A tyrosine on one of the β-strands of the nitrogen fixation protein NifT was the most distinctive residue of the site examined here, where it lay among a methionine, a threonine and several charged side chains. The binder was a helical miniprotein of 93 residues.

Target sequence: MAKVMLTQRGEEIKFYIAKKDMEEVIESVEIDGETYGGEVLLKNGDRWYFDPIPKKFPADVVAKRVGE

Starting binder sequence: SRYLRAALEELRRRMEGVLEDLKAEMDRKGRYDLREMLRRLDKHFRYVLIFVLHMPGLSPEDKRRILEAYEEWKRRFEEEARRFVREGERRHQ

Computed backbone of the complex, before any changes:
């Protein structure tokens, strides 16, 4: 489980974990509508999951790497 | 305004949290690397700033004042980081 900041830069949504010194761009997300989340594919190929939130950025979420 | 005050409180809170988390990590590892600490602080502080600048109700003047506070607090927290590393290195000699 990790605390993640989701920020919007243009059309890209950044996926940032300070404690891991990790920043990536979200490639695709399972749920993208009134809410945003579920399984997320990052551009580096990693997959994460967070419970869907209202689609409003910036946002804090708690995410888990899929397969952990 | 109440929006500006809330944003400034959030900025300081998040910046302090970043510093405290890094201190705890370095104490746990028993390793004190100033260059790495300052690099990570700068990176995370910039993400915090972006987050705060997009909070609701902020005028352009509010954002300018937030940037001013950010630079002042960044300077102070970086100085605190330097003191922390010196103290940590002394304890682990």
């Amino acid at each position: 489980m990790a605390k993640v900041m989701l920020t919007q830069r243009g059309e890209e949504i950044k996926f940032y974990i300070a404690k891991k010194d990790m920043e990536e761009v979200i490639e695709s997300v399972e749920i993208d509508g009134e809410t945003y989340g579920g399984e997320v594919l990052l551009k580096n190929g990693d997959r994460w999951y967070f419970d869907p939130i209202p689609k409003k950025f910036p946002a804090d979420v708690v995410a888990k790497r899929v397969g952990e | 305004s109440r929006y500006l005050r809330a944003a400034l409180e959030e900025l300081r809170r998040r910046m302090e949290g970043v510093l405290e988390d890094l201190k705890a990590e370095m104490d746990r590892k028993g390793r004190y690397d100033l260059r790495e600490m300052l690099r990570r602080l700068d990176k995370h502080f910039r993400y915090v700033l972006i987050f705060v600048l997009h909070m609701p109700g902020l005028s352009p003047e509010d954002k300018r004042r937030i940037l001013e506070a950010y630079e002042e607090w960044k300077r102070r927290f970086e100085e605190e980081a330097r003191r922390f590393v010196r103290e940590g290195e002394r304890r682990h000699q």

All structures and binding effects described here were predicted, and none was measured. Each mutant was built on, and compared with, the best design up to that point, called the reference. The first reference was the starting binder, which could not be placed on NifT with confidence.

For the F51→E mutant, binding to the target probably deteriorated. The mutation replaced an aromatic ring in the binder's second helix with a negatively charged carboxylate. Neither version adopted a reliable binding mode, so the loss could not be traced to a contact, and the starting binder remained the reference.

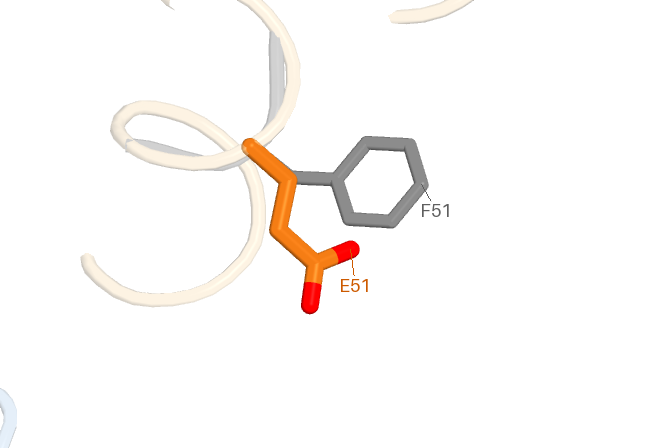
F51→E, with the old binder laid onto the new pose, the old side chain in gray and the new in orange; target residues, blue in these close-ups, are too distant to be drawn. In every panel, a dashed line is a polar contact in that particular model; a bond that most other predictions lack is treated as absent in the text.

Set against the reference, R14→L was predicted to be weaker. A long, positively charged side chain in the binder's first helix gave way to a shorter hydrophobic one. The position of the binder stayed uncertain, leaving no structural explanation, and the arginine was retained.

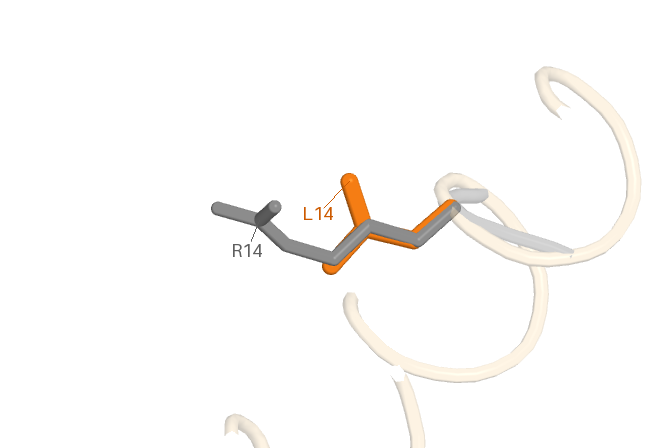
R14→L, with the old binder laid onto the new pose and no target residue near enough to draw.

One would expect the Y47→R mutant to bind the target more weakly than the reference. It exchanged a flat phenolic ring in the second helix for a flexible cation. Again there was no dependable complex to interpret, and the mutation was discarded.

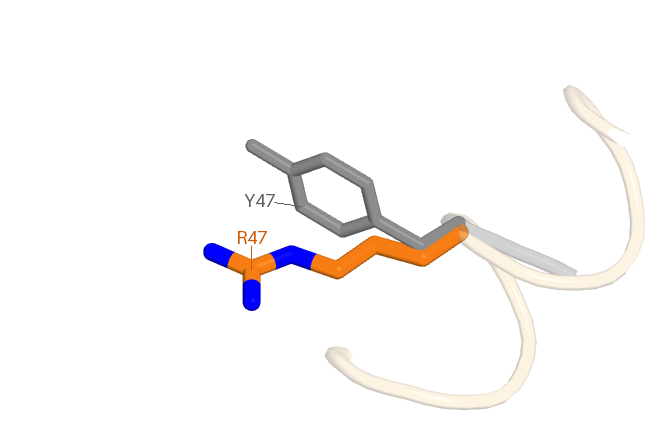
Y47→R, with the old binder laid onto the new pose and no target residue within drawing range.

According to the model, R39→L weakened the interface. Leucine suits a helix well, but it cannot form the salt bridges open to arginine. Whether that mattered at this second-helix position was unclear, since neither binder docked convincingly, and the reference stood.

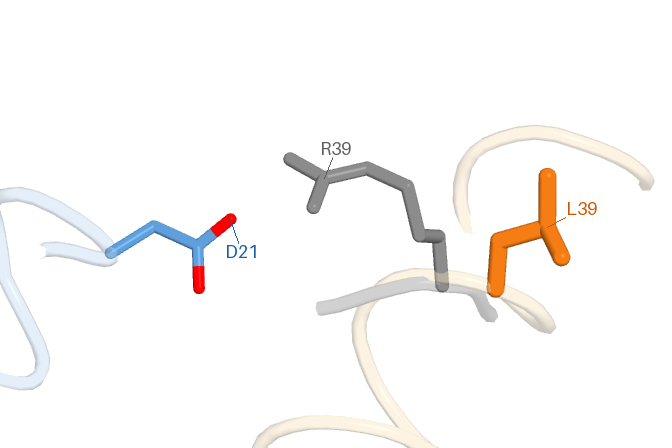
R39→L, shown with D21 of the target.

The K43→W mutant was computed to engage the target less strongly than the reference did. Tryptophan offered the second helix a broad nonpolar surface in place of a positive charge, yet no trustworthy arrangement emerged. The cause of the decline was unresolved, and the lysine was kept.

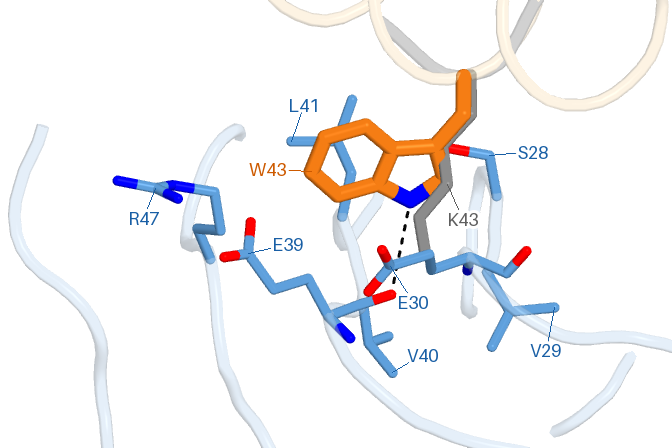
K43→W, with the old binder laid onto the new pose, beside target residues S28, V29, E30, E39, V40, L41 and R47.

For the binder carrying V18→Q, the predicted association was strongly favored over that of the reference. A well-defined complex now appeared, although the new glutamine, in the first helix, only grazed the target's A18. So light a contact did not account for the gain. Glutamine is more polar than the β-branched valine and more comfortable in a helix, so it may have acted indirectly, by steadying the helix or changing how the binder presented its surface. This mutant became the reference.

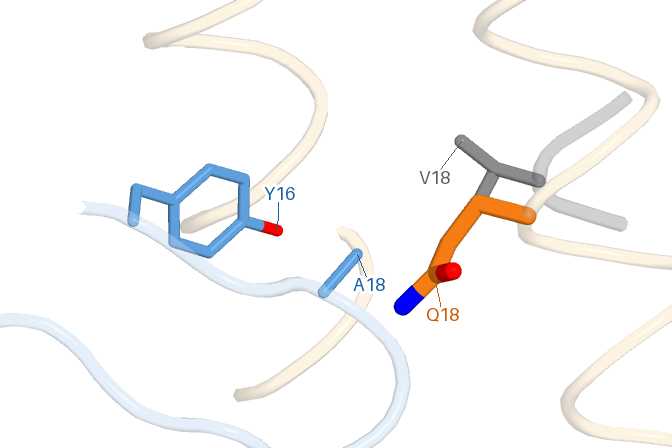
V18→Q, shown with Y16 and A18 of the target.

With R14→H/R40→G/H44→F/Y47→G, binding probably deteriorated severely. In the reference, the binder's R14 had formed a salt bridge with the target's D60. Along the second helix, R40 had rested against the target's D21, H44 had touched and hydrogen-bonded to its Y16, and Y47 had lain across its M5, Y16 and E23 while hydrogen-bonding to E23. The mutant could no longer be positioned reliably. The glycines removed side chains and may have loosened the helix, phenylalanine lacked histidine's hydrogen-bonding nitrogens, and histidine was a short, largely neutral substitute for arginine. No single mutation could be blamed, and the set was dropped.

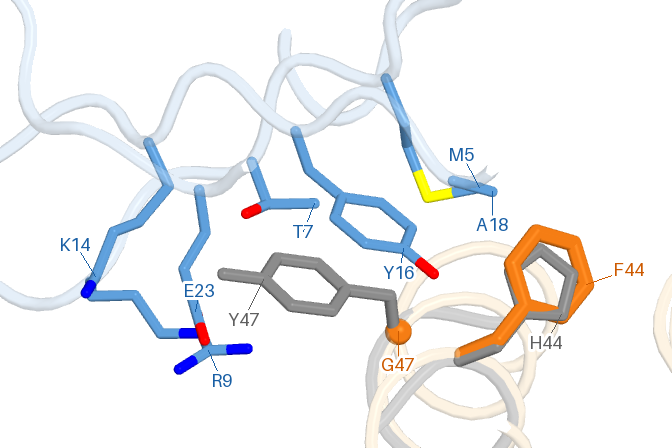
Y47→G and H44→F, with the mutant laid onto the earlier design's pose, among target residues M5, T7, R9, K14, Y16, A18 and E23.

I50→D and the reference were roughly equivalent in predicted binding. The isoleucine, in the second helix, had only brushed the target's T7 and R9, and the aspartate kept a faint contact with T7. Tolerance of so different a side chain suggested that the position was peripheral in this complex. The reference was unchanged.

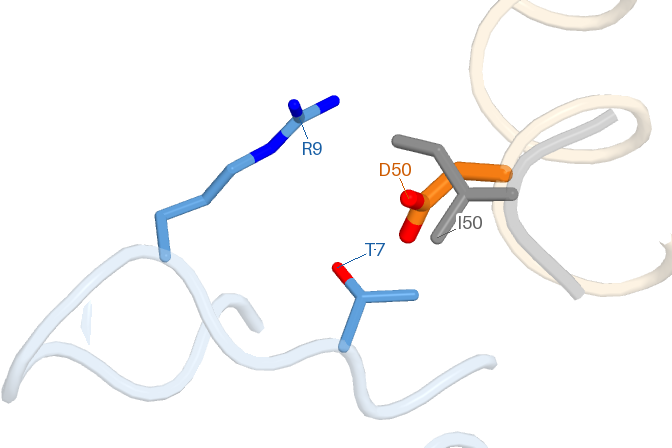
I50→D, shown with T7 and R9 of the target.

The R14→Y mutant would be expected to bind far more weakly than the reference. It gave up the salt bridge from the binder's arginine to the target's D60, and the complex became ill-defined. Tyrosine can donate a hydrogen bond but carries no positive charge, so the result suggested that this ion pair helped to anchor the first helix. The mutation was not kept.

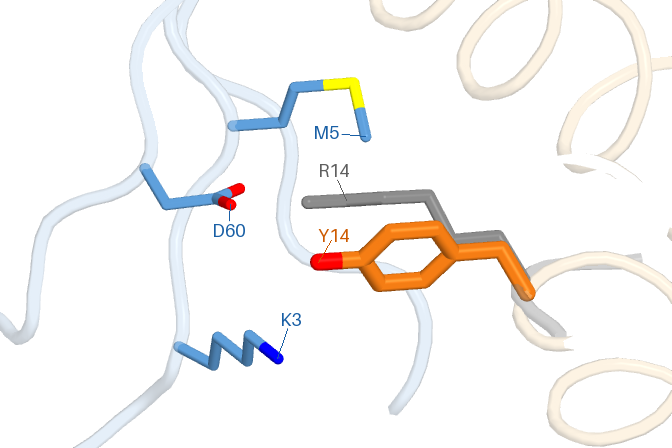
R14→Y, with the mutant laid onto the earlier design's pose, near target residues K3, M5 and D60.

In the model, F51→I greatly strengthened the interface. The phenylalanine had leaned on the target's M5, P58, A59 and D60, and isoleucine kept these contacts except the one with the charged D60. Nearby, the binder's V48 reached the target's M5, while H44 settled against the target's A18 and traded its earlier hydrogen bond with Y16 for one involving the backbone. A salt bridge from the binder's K43 to the target's D21 was lost. The smaller side chain plausibly let the second helix seat itself better on the strands, and the mutant became the reference.

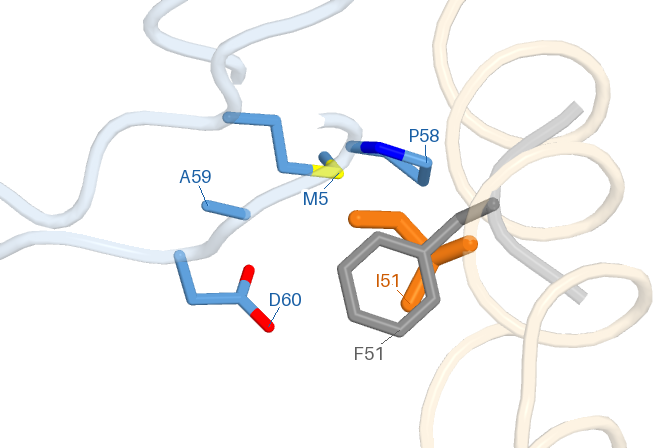
F51→I, shown with M5, P58, A59 and D60 of the target.

The I50→D/M55→R/P60→E/R65→K mutant was predicted to engage the target more strongly than the reference did. The binder's I50 had by now come to rest on the target's P58, and aspartate preserved that contact while adding a hydrogen bond to the target's T7. Binder position 55, in a loop, and positions 60 and 65, in the third helix, made no lasting contact before or after. Elsewhere, the binder's Y47 left the target's K14, I51 left its A59, and the binder's E10 came near the like-charged D60 of the target.

The new hydrogen bond may have helped, as may removing a proline from a helix. However, I50→D alone had been about neutral in an earlier background, and no mutant separated the contributions in this one. All four mutations were carried forward in the new reference.

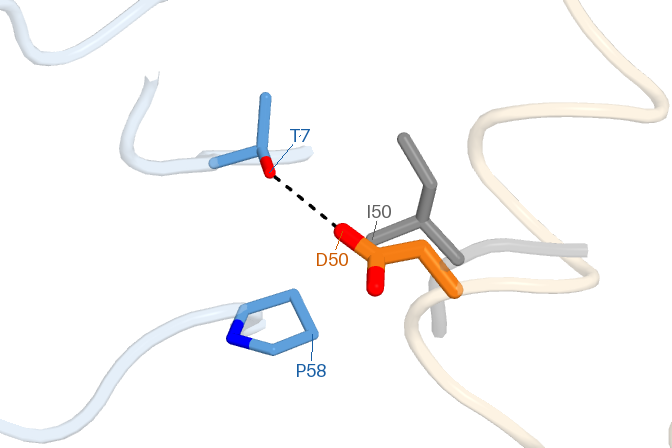
I50→D from the combined mutant, shown with T7 and P58 of the target.

For the binder carrying Y47→Q, the modelled association was heavily disfavored relative to the reference. The tyrosine had covered the target's M5, T7, Y16 and E23 and hydrogen-bonded to E23, whereas with glutamine no reliable binding mode remained. An amide can also form hydrogen bonds, so the missing ingredient was probably the broad ring, which could lie across several side chains at once. Tyrosine was retained.

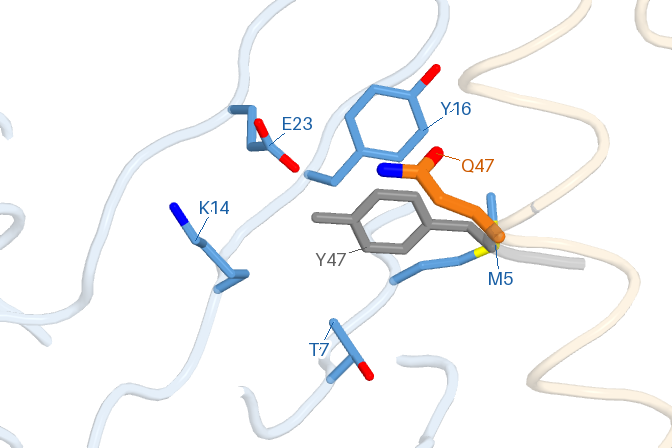
Y47→Q, with the mutant laid onto the earlier design's pose, among target residues M5, T7, K14, Y16 and E23.

For I51→Y, binding probably deteriorated sharply. The tyrosine kept the isoleucine's contacts with the target's M5 and P58, extended to A59 and D60, and hydrogen-bonded to D60. However, the binder's V48 lost the target's M5, and D50 lost its hydrogen bond to T7. The binder's H44 exchanged the backbone hydrogen bond with Y16 for the earlier kind, and K43 again paired with the target's D21. Much of this recalled the arrangement seen with phenylalanine, suggesting that a ring here displaced the helix at a cost that extra local contacts could not repay. The mutant was set aside.

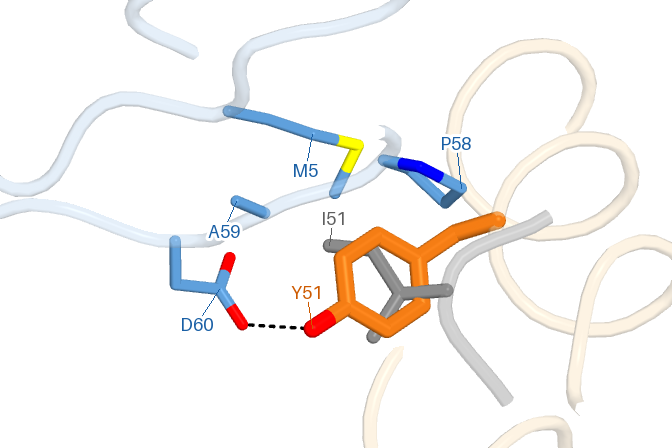
I51→Y, shown with M5, P58, A59 and D60 of the target.

Compared with the reference, Y47→H was computed to be weaker. Histidine still lay against the target's M5, T7 and Y16 and hydrogen-bonded to E23, but it lacked tyrosine's additional packing with E23. The binder's D50 lost its hydrogen bond to T7, while I51 regained the target's A59. The penalty was milder than with glutamine, consistent with a small ring doing part of the work of a larger one. The reference stood.

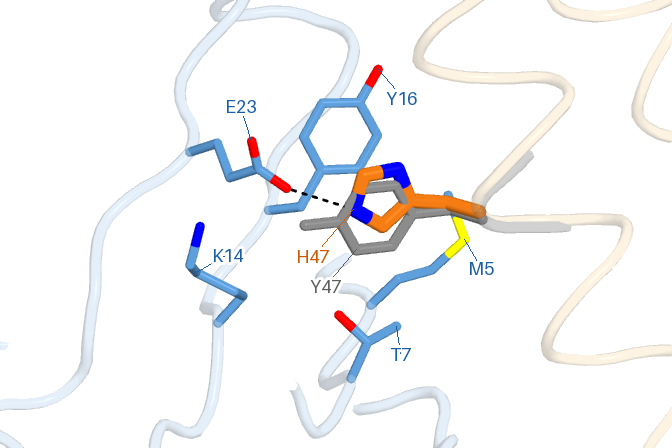
Y47→H, shown with M5, T7, K14, Y16 and E23 of the target.

One would expect I51→M to bind less tightly than the reference. The methionine stayed on the target's P58 and stretched toward A59 and D60, but lost contact with its M5. Like both aromatic residues, it reached D60 and fared worse than isoleucine, so compact, branched bulk appeared to suit this position better than length. Isoleucine was kept.

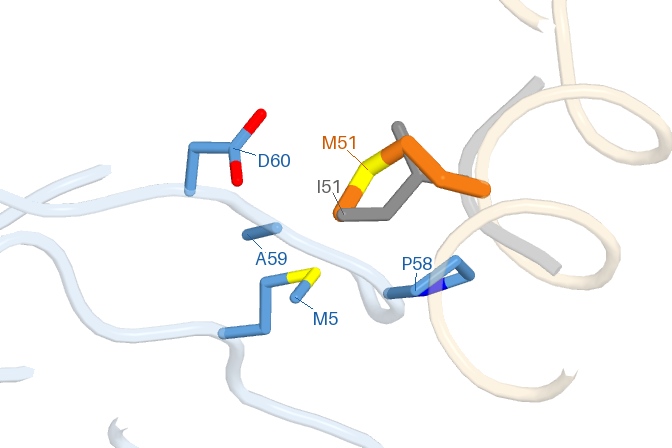
I51→M, shown with M5, P58, A59 and D60 of the target.

The model indicated that R14→E greatly weakened the interface. Reversing the charge broke the salt bridge with the target's D60. The glutamate paired instead with the target's K3, and the binder's R55 took up D60, but these replacements did not compensate. As with tyrosine, the likely cost was the loss of a cation from the first helix opposite D60, perhaps worsened here by repulsion. The mutation was discarded.

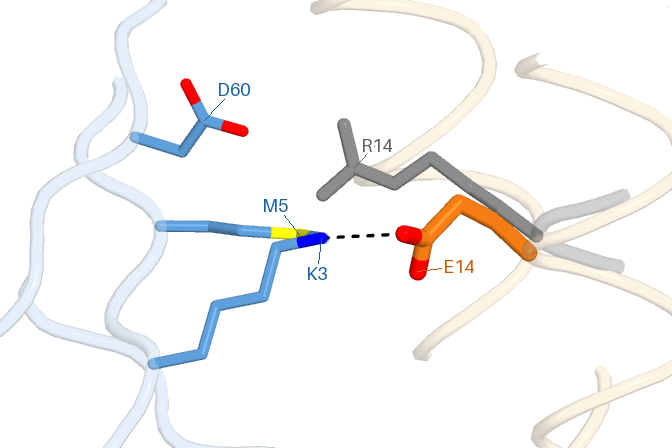
R14→E, shown with K3, M5 and D60 of the target.

The best design overall therefore carried V18→Q/I50→D/F51→I/M55→R/P60→E/R65→K. It formed a confidently modelled complex and was predicted to bind far better than the starting binder.

Final binder sequence: SRYLRAALEELRRRMEGQLEDLKAEMDRKGRYDLREMLRRLDKHFRYVLDIVLHRPGLSEEDKRKILEAYEEWKRRFEEEARRFVREGERRHQ

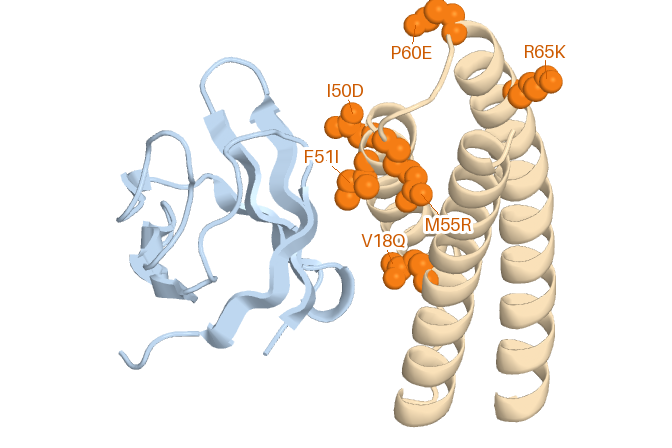
The whole final complex, with the target in pale blue, the binder in pale orange and the side chains that differ from the start as orange spheres.

Taken together, the predictions favored a helix laid across the target's strands, with tyrosine at binder position 47 covering the target's M5, T7 and Y16 and hydrogen-bonding to E23. They favored a compact, branched hydrophobe at position 51, against the target's M5 and P58, and arginine at position 14, opposite its D60. Glutamine was preferred to valine at binder position 18, although it made no steady contact in the final complex. Position 50 accommodated an aspartate that hydrogen-bonded to the target's T7.

Around this core, the binder's H44 met the target's Y16 and A18, V48 met M5, and H54 met P58, while R39 and K43 formed salt bridges with the target's D21 and E23, respectively. The binder's E10 and E36 remained near the like-charged D60 and D21 of the target, and neither was varied. The predictions argued against smaller or non-aromatic residues at binder position 47, rings or long chains at position 51, and loss or reversal of the positive charge at position 14, even where the substitute made new contacts of its own.